Q: The target is a helix-turn-helix protein from Cuneatibacter caecimuris.

Target sequence: MIQKGNGMGNTKIAEILKYYRKLNDMSVEDVSEELKGRNIVAAPKTIYGWESGRTSPAADTLMNLCKIYNITDVLAAFGYAGQDESLLLKDLNEEEKKVLLAYRNLPQMQPAVKKLLGVESDSSTK

Starting antibody Fv: VH: QVHLVQSGAEVKKPGASVKVSCKASGYTYTNYVIHWVRQAPGQRLEWMGWIRFDLHLLRYSQKFQDRVTITRDTSASTAYMELSSLRSEDTAVYYCALGDLKLMPPIMDIWGQGTMVTVSS VL: DIVMTQSPDSLAVSLGERATINCKSSQNLYDSDLGLNLLAWYQQKPGQPPKLLFYWASTRASGVPDRFSGSGSGTDFTLTISSLQAEDVAVYYCHQSFDRDQTFGGGTKVEIK

In silico complex, binder last:
């Protein structure tokens, strides 16, 4: 097995779902109520099942969770954007956290930083 | 440039209610949290709750949950805190504070100027 | 509720000297799912609203001078002012957001000796 495969399984999705729920300071009850407002029935025990990897949400439910959690780059968040894993705050060392947060807190510098780091978007470069 | 502007000082009698407003300006989207925090003269800060503007989600301090109601008007970018059954010990400065959801978990980054509420007979 | 205990209650420090403020929580504030200590520090000058200094224990908020540092993990946290300036006279509060019911410490008043 030399080539990369579908490396991200249900356990990675489960980990990412729990991470973003906690990052948004939501209980599973909070998520259940938000899904209910979007005509999706998921009891708290069902959500715990998704976050444990025992089960997976249906595709429509997953998309609504991304909206609730404000996940805009879905493939990157779940580790499907050509890399084996997503980058979570818990996976960063302290220096990396400081750099990332400084970047987010200095929007006027972001174009320059992106240019220096070679991560410019083609549509937003200049 | 985000800033929070609160309604003016209030003088109330015991048993009344007070409703304080907090308007966010300079913010271009609704992905934020508004906290309510009070401070009685010479006392520590007390967290009262928060409301999330983009969802129907709010959280109350256990101490205040029976008397506080936090609401929002997303079209006016304004949060409200109403405290009922006022007592003299509710005399305090009431603050709102904004946390950007991009700096999670919610922190209290930007603060309003405070609203003095005085409860006296 | 998570009880936040600050020490000392008040601290007098000469200009240019080090000020050290301690905060102890009744429960561990480290969230292993997030990889964060959910502890923040606020500065409050007389007649003003609080100002955020640090979040996640050691992450500096925008515009906070380099002489301030936040450290610690778990239950024991420290805010340090390496060289006290006149404008640093304030009350300093620690705050936890680990629990649904968020709480502040009692405050530490810093004065010039």
């Amino acid at each position: 097995m030399i080539q990369k495969g579908n490396g991200m399984g249900n356990t990675k999705i489960a980990e990412i779902l729990k991470y973003y729920r906690k990052l948004n300071d939501m209980s599973v009850e909070d998520v259940s109520e938000e899904l209910k407002g979007r005509n999706i029935v998921a009891a708290p025990k069902t959500i715990y099942g998704w976050e444990s990897g025992r089960t997976s949400p249906a595709a429509d439910t997953l998309m609504n969770l991304c909206k609730i959690y404000n996940i805009t780059d879905v493939l990157a968040a779940f580790g499907y954007a050509g890399q084996d894993e997503s980058l979570l705050l818990k996976d960063l060392n302290e220096e990396e956290k400081k750099v990332l947060l400084a970047y987010r807190n200095l929007p006027q510098m972001q174009p320059a930083v992106k240019k220096l780091l070679g991560v410019e978007s083609d549509s937003s470069t200049k | 440039q985000v800033h929070l502007v609160q309604s003016g000082a209030e003088v109330k009698k015991p048993g009344a209610s007070v409703k304080v407003s907090c308007k966010a300006s300079g913010y271009t989207y609704t992905n934020y949290v508004i906290h309510w925090v009070r401070q009685a003269p010479g006392q520590r800060l007390e967290w009262m709750g928060w409301i999330r503007f983009d969802l129907h989600l709010l959280r109350y301090s256990q101490k205040f949950q029976d008397r506080v109601t936090i609401t929002r008007d997303t079209s006016a970018s304004t949060a409200y805190m109403e405290l009922s059954s006022l007592r003299s010990e509710d005399t305090a400065v009431y603050y709102c504070a904004l946390g950007d959801l991009k700096l999670m978990p919610p922190i209290m980054d930007i603060w309003g100027q405070g609203t003095m509420v005085t409860v006296s007979s | 509720d998570i009880v936040m205990t600050q020490s000392p209650d008040s601290l007098a420090v000469s200009l240019g000297e080090r000020a050290t403020i301690n905060c102890k929580s009744s429960q561990n504030l480290y969230d292993s799912d997030l990889g964060l200590n959910l502890l923040a520090w606020y500065q409050q000058k007389p007649g003003q609203p609080p100002k955020l200094l640090f979040y996640w224990a050691s992450t500096r908020a925008s515009g906070v001078p380099d002489r301030f540092s936040g450290s610690g993990s778990g239950t024991d946290f420290t805010l340090t002012i390496s060289s006290l300036q006149a404008e640093d006279v304030a009350v300093y509060y620690c705050h936890q957001s680990f629990d649904r019911d968020q709480t502040f410490g009692g405050g530490t008043k810093v004065e010039i000796k």

A: All structures and binding changes discussed here are computed predictions, not experimental observations.

Q: Numbering each chain sequentially, what happens on changing VH Met104 to Gly and VH Pro105 to Arg, in CDR-H3?

A: The mutant is a better predicted binder and becomes the current lead. VH Met104 rested against the target's Leu23 and Asn24, while VH Pro105 only grazed Leu23. Glycine gives up most of that packing, but arginine forms a salt bridge with the target's Asp25 and hydrogen bonds to the backbone of Lys22 and Leu23. These plausibly outweigh losses elsewhere, including VH Pro106 against Asp25, though neither change is tested alone.

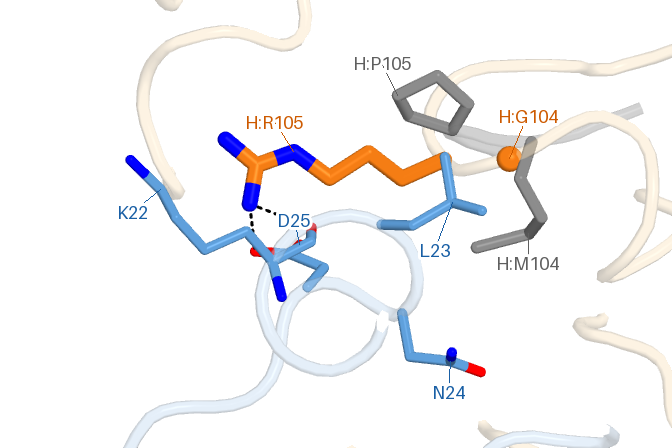
VH Met104 to Gly and VH Pro105 to Arg beside target Lys22, Leu23, Asn24 and Asp25, with old side chains gray, new ones orange and target residues blue. In every panel, a dashed line is a polar contact in that particular model; only those that persist from model to model count as bonds in the text.

Q: What about VL Ser32 to Asp, in CDR-L1?

A: Predicted binding is essentially unchanged, so the lead stays. Neither side chain holds a steady contact with the target, and the added charge apparently finds no partner.

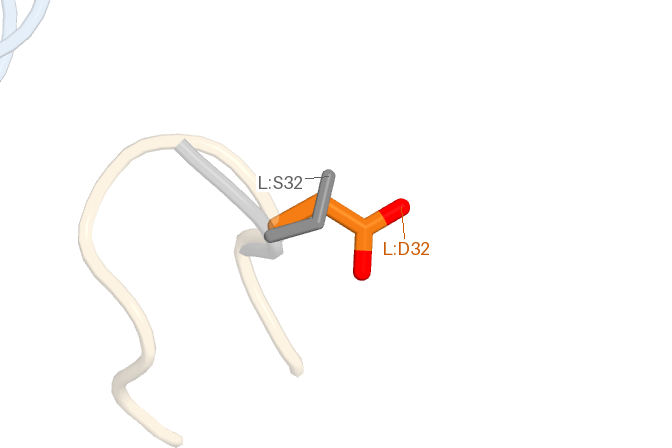
VL Ser32 to Asp, with no target residue close enough to draw.

Q: And next door, VL Asp33 to Gly?

A: This is predicted to diminish binding and is not kept. The aspartate lay against the target's helical Lys18 and Lys22, forming salt bridges with them. Glycine only brushes Tyr19 and Lys22, so the lost charge pairing is a likely cost here.

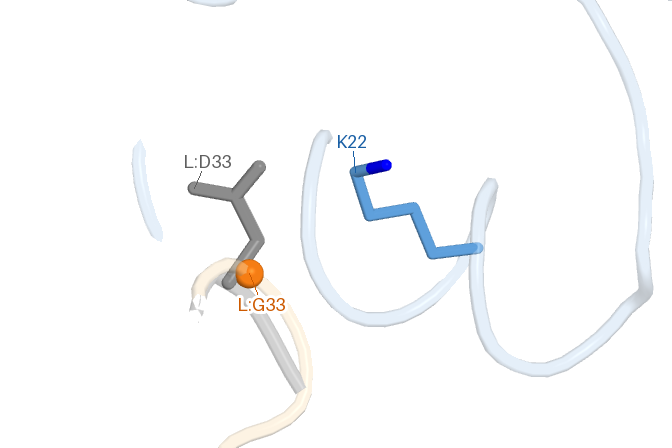
VL Asp33 to Gly beside target Lys22.

Q: How does VH Lys102 to Glu fare, in CDR-H3?

A: It makes no real difference to predicted binding and is left behind. Lysine skimmed Asn70 in a target loop, and glutamate accepts a hydrogen bond from it. An exposed hydrogen bond may gain little because water competes for the same groups.

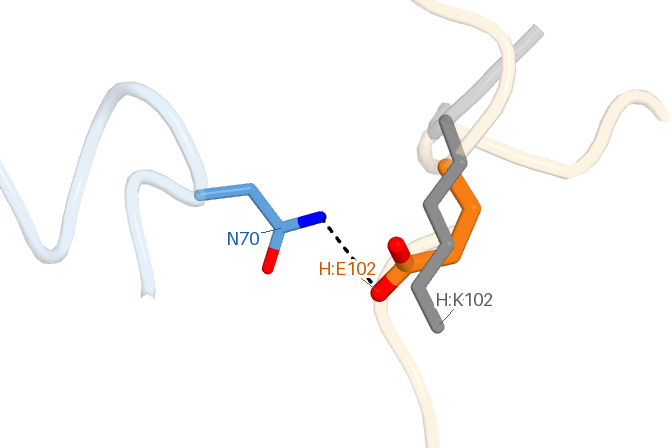
VH Lys102 to Glu beside target Asn70.

Q: Suppose VH Leu55 changes to Phe, in CDR-H2, with VL Ser62 to Ala, in CDR-L2?

A: The mutant is about level with the current lead in predicted binding and does not replace it. Leucine leaned on the target's Glu34, and the larger ring also reaches the hydrophobic Met26 and Ile68. However, VH Arg59 loses its hydrogen bond to the target's Asp25 backbone, perhaps offsetting the gain. VL residue 62 grazes the target's Asn105 either way.

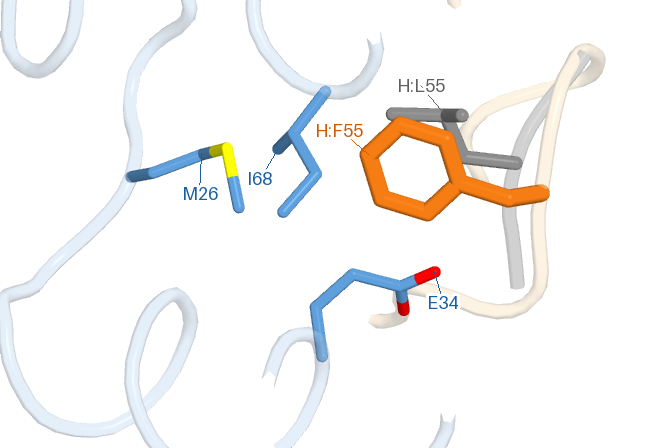
VH Leu55 to Phe among target Met26, Glu34 and Ile68.

Q: What of VH Leu101 to Met, in CDR-H3, with VL Gly35 to Asp, in CDR-L1?

A: Predicted binding holds steady, and the lead stands. The flexible methionine settles against the target's Asn24, which leucine hardly reached, while aspartate loses glycine's faint contact with the target's Lys90. The antibody also repositions, with no net benefit.

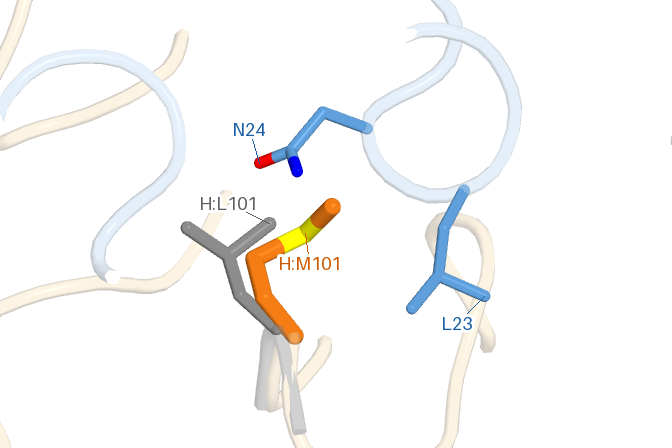
VH Leu101 to Met near target Leu23 and Asn24.

Q: And VH Leu55 to Gly with VL Ser62 to Asn?

A: That gives a poorer predicted binder, which is set aside. Glycine has no side chain to rest on the target's Glu34, although VH Leu57 picks up contact there. Asparagine loses serine's marginal contact with the target's Asn105. The missing bulk at VH 55 is the likelier cause, but the pairing leaves that open.

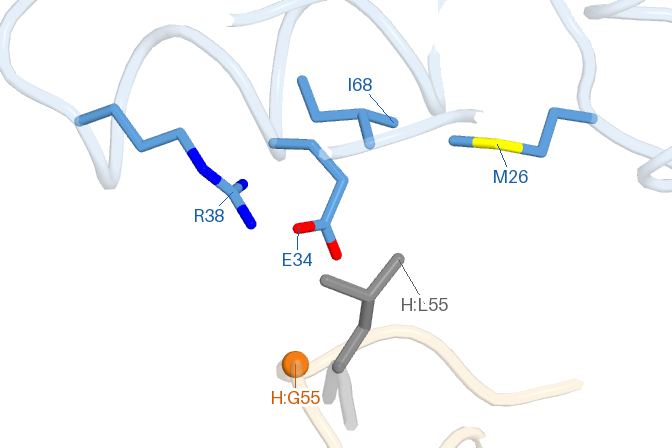
VH Leu55 to Gly near target Met26, Glu34, Arg38 and Ile68.

Q: What comes of VH Leu55 to Ile together with VH Gly99 to Trp, in CDR-H3?

A: Together they are predicted to boost binding, making this mutant the current lead. Isoleucine preserves leucine's contact with the target's Glu34. Where glycine had no steady contact, tryptophan lays its broad ring against the target's Asn24 and Asp25, at the junction of a helix and a loop. That added surface is an appealing explanation, but the binding orientation also moves and neither change is isolated.

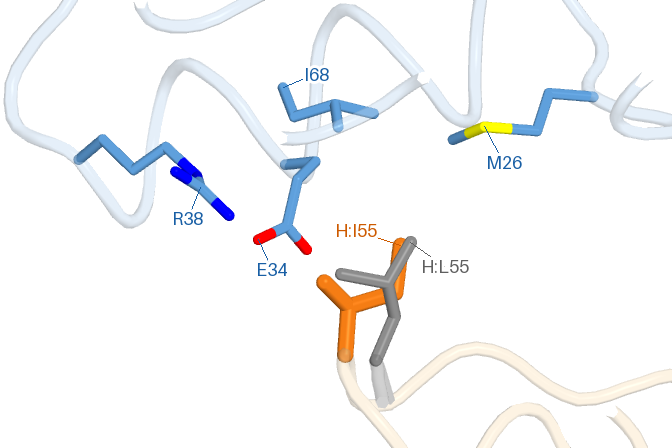
VH Leu55 to Ile near target Met26, Glu34, Arg38 and Ile68.

Q: What does VL Asp33 to Lys do?

A: The mutant is a poorer predicted binder than the new lead and is dropped. Lysine still lies against the target's Lys18 and Lys22, but the salt bridges vanish and the antibody shifts. Placing a positive charge among positive charges probably adds repulsion.

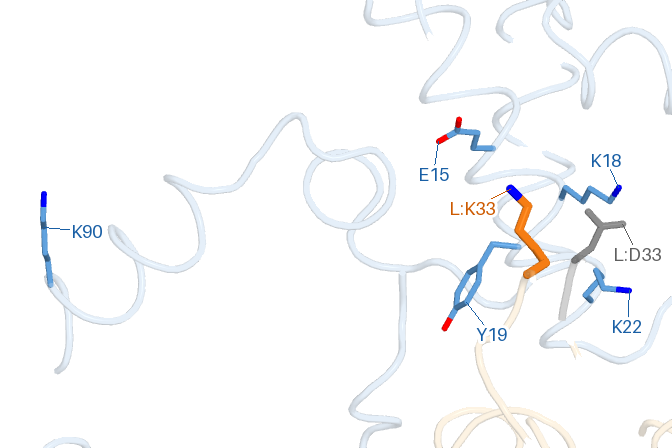
VL Asp33 to Lys near target Glu15, Lys18, Tyr19, Lys22 and Lys90.

Q: And VL Asp33 to Gln with VL Ser62 to Phe?

A: The pair is predicted to diminish binding, so the lead is retained. Glutamine stays against the target's Lys18 and Lys22 but, being neutral, cannot form salt bridges. VL residue 62 has no steady contact before or after. This suggests that touching the lysines is no substitute for pairing with their charge, though phenylalanine could contribute indirectly.

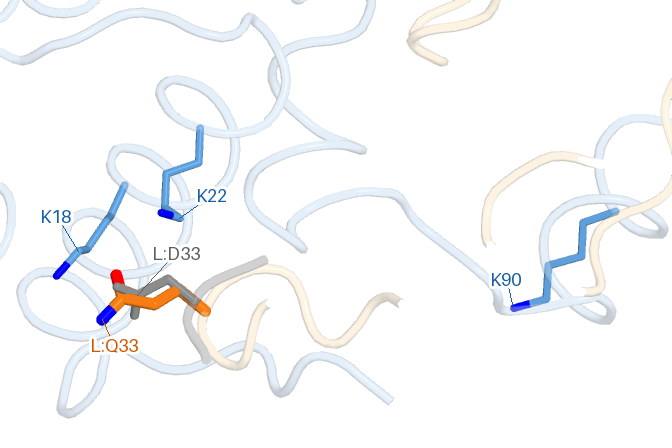
VL Asp33 to Gln near target Lys18, Lys22 and Lys90.

Q: What if VL Asp33 to Gly comes with VL Trp56 to Leu, in CDR-L2?

A: Predicted binding is about the same, and neither change is adopted. Glycine again forfeits the salt bridges, leucine loses tryptophan's contact with the target's Leu89, and VH Trp50 leaves the target's Asp25. But the antibody resettles: VH Arg105 gains packing and a backbone hydrogen bond at the target's Leu23, and VL Asp31 nestles against Lys22. These may compensate, so losing VL Asp33 is not costly in every setting.

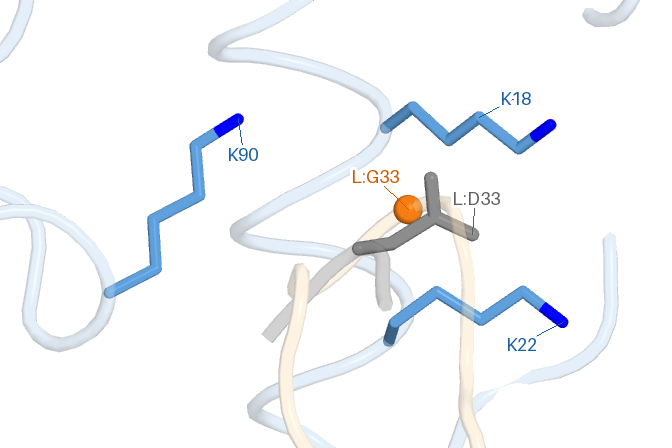
VL Asp33 to Gly near target Lys18, Lys22 and Lys90.

Q: How about VH Asp54 to Asn, in CDR-H2, with VL Ser62 to Ala?

A: This mutant is a poorer predicted binder and is not carried forward. Aspartate only brushed the target's Asn70, asparagine makes no steady contact, and VL residue 62 remains out of contact. The antibody shifts, but these small contact differences do not explain the decline.

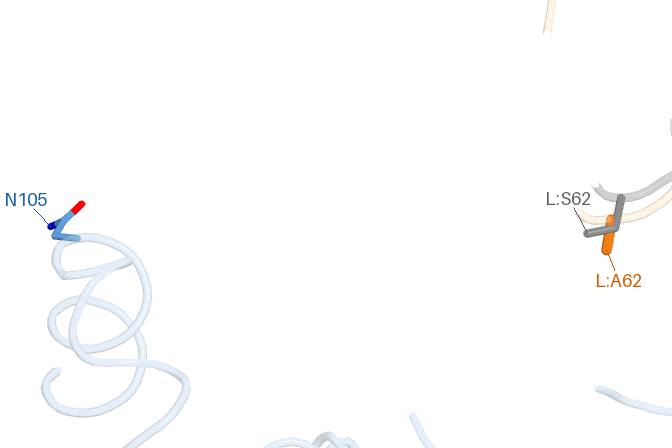
VL Ser62 to Ala near target Asn105.

Q: What follows from VL Leu36 to Ser, in CDR-L1?

A: There is no appreciable change in predicted binding, and the lead remains. The smaller serine loses leucine's glancing contact with the target's Lys97. Elsewhere, VH Trp50 gains a hydrogen bond to the target's Asp25 and VL Trp56 meets Leu23, without an overall advantage.

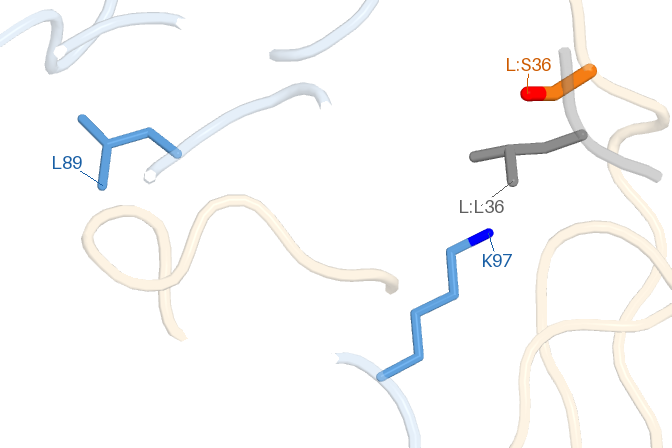
VL Leu36 to Ser near target Leu89 and Lys97.

Q: And VH Pro106 to Gly, in CDR-H3?

A: This is predicted to boost binding, and the mutant becomes the current lead. Neither residue steadily contacts the target, so the effect appears indirect. The antibody shifts, and neighboring VH Arg105 now rests against the target's Leu23. Replacing rigid proline with flexible glycine may let the loop seat that arginine better.

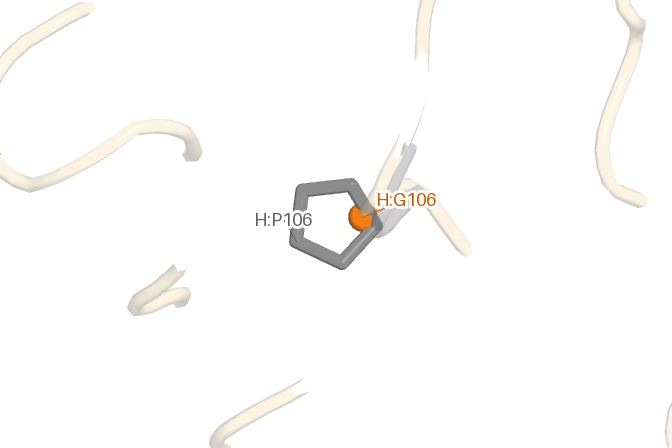
VH Pro106 to Gly, with no target residue close enough to draw.

Q: What about VH Leu101 to Ser with VL Leu34 to His, in CDR-L1?

A: The result is a far poorer predicted binder, and the lead is kept. Serine grazes the target's Asn24 and Asn70 as leucine did. Histidine retains leucine's contacts with the target's Tyr19, Lys22 and Leu23, adding hydrogen bonds to the Tyr19 and Leu23 backbone. Yet the antibody moves, VH Trp99 loses the target's Asn24 and Asp25, and VL Asp31 loses its salt bridge to Lys22. New CDR-H2 contacts apparently cannot compensate. A polar ring may suit this largely hydrophobic patch poorly, but either change could be responsible.

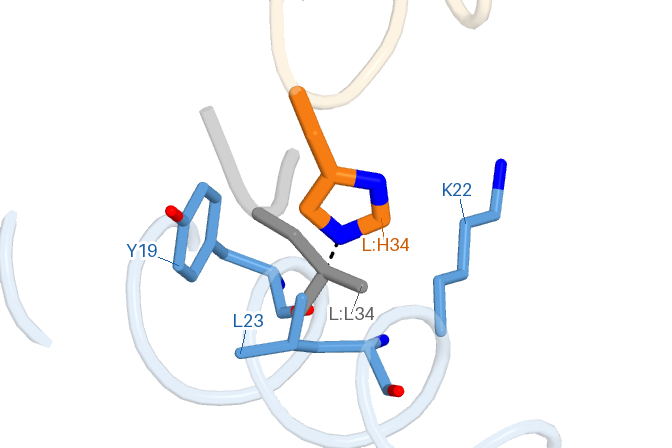
VL Leu34 to His against target Tyr19, Lys22 and Leu23.

Q: Which design comes out best overall?

A: The one carrying VH Leu55 to Ile, Gly99 to Trp, Met104 to Gly, Pro105 to Arg and Pro106 to Gly, with VL unchanged. It is a far better predicted binder than the starting antibody, and its interface is modelled with confidence.

Final sequence: VH: QVHLVQSGAEVKKPGASVKVSCKASGYTYTNYVIHWVRQAPGQRLEWMGWIRFDIHLLRYSQKFQDRVTITRDTSASTAYMELSSLRSEDTAVYYCALWDLKLGRGIMDIWGQGTMVTVSS VL: DIVMTQSPDSLAVSLGERATINCKSSQNLYDSDLGLNLLAWYQQKPGQPPKLLFYWASTRASGVPDRFSGSGSGTDFTLTISSLQAEDVAVYYCHQSFDRDQTFGGGTKVEIK

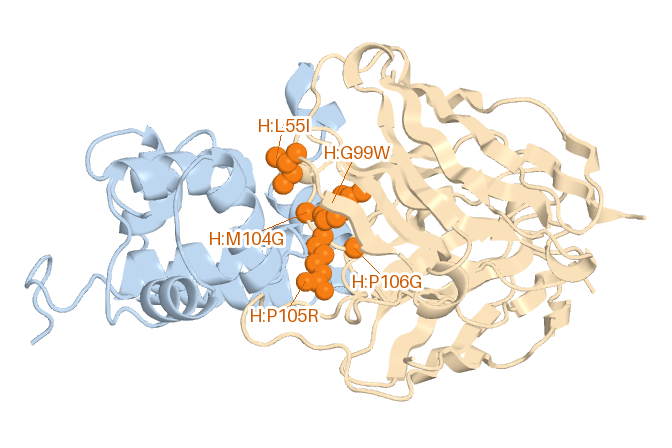
The final complex, with the target pale blue, the antibody pale orange and side chains that differ from the start shown as orange spheres.

Q: What does this target want from a binder?

A: The predictions favor complementary charges and close packing along the target's stretch from Lys18 to Asp25. Aspartates at VL 31 and 33 pair with its lysines, and VL Leu34 covers Tyr19 and Leu23. In CDR-H3, they favor arginine at VH 105 for the target's Asp25 and nearby backbone, flexible glycines on either side, and a broad aromatic at VH 99 over Asn24 and Asp25. Of those CDR-H3 changes, only VH Gly106 is supported in isolation.

A hydrophobic side chain at VH 55 suits the surface at the target's Glu34. Other contacts, never varied directly, complete the modelled interface: VH Trp50 meets the target's Asp25, VH Leu57 covers Met26 and Asp30, VH Arg59 pairs with Asp30, and VH Asn31 and VH Arg52 hydrogen bond to Asn70 and the Ile68 backbone, respectively.

The predictions argue against a positive charge at VL 33 and usually against a neutral residue there. Glycine at VH 55 and the combination of VH Ser101 with VL His34 also look unfavorable. Extra hydrogen bonds alone promise little, especially when established packing and salt bridges are lost.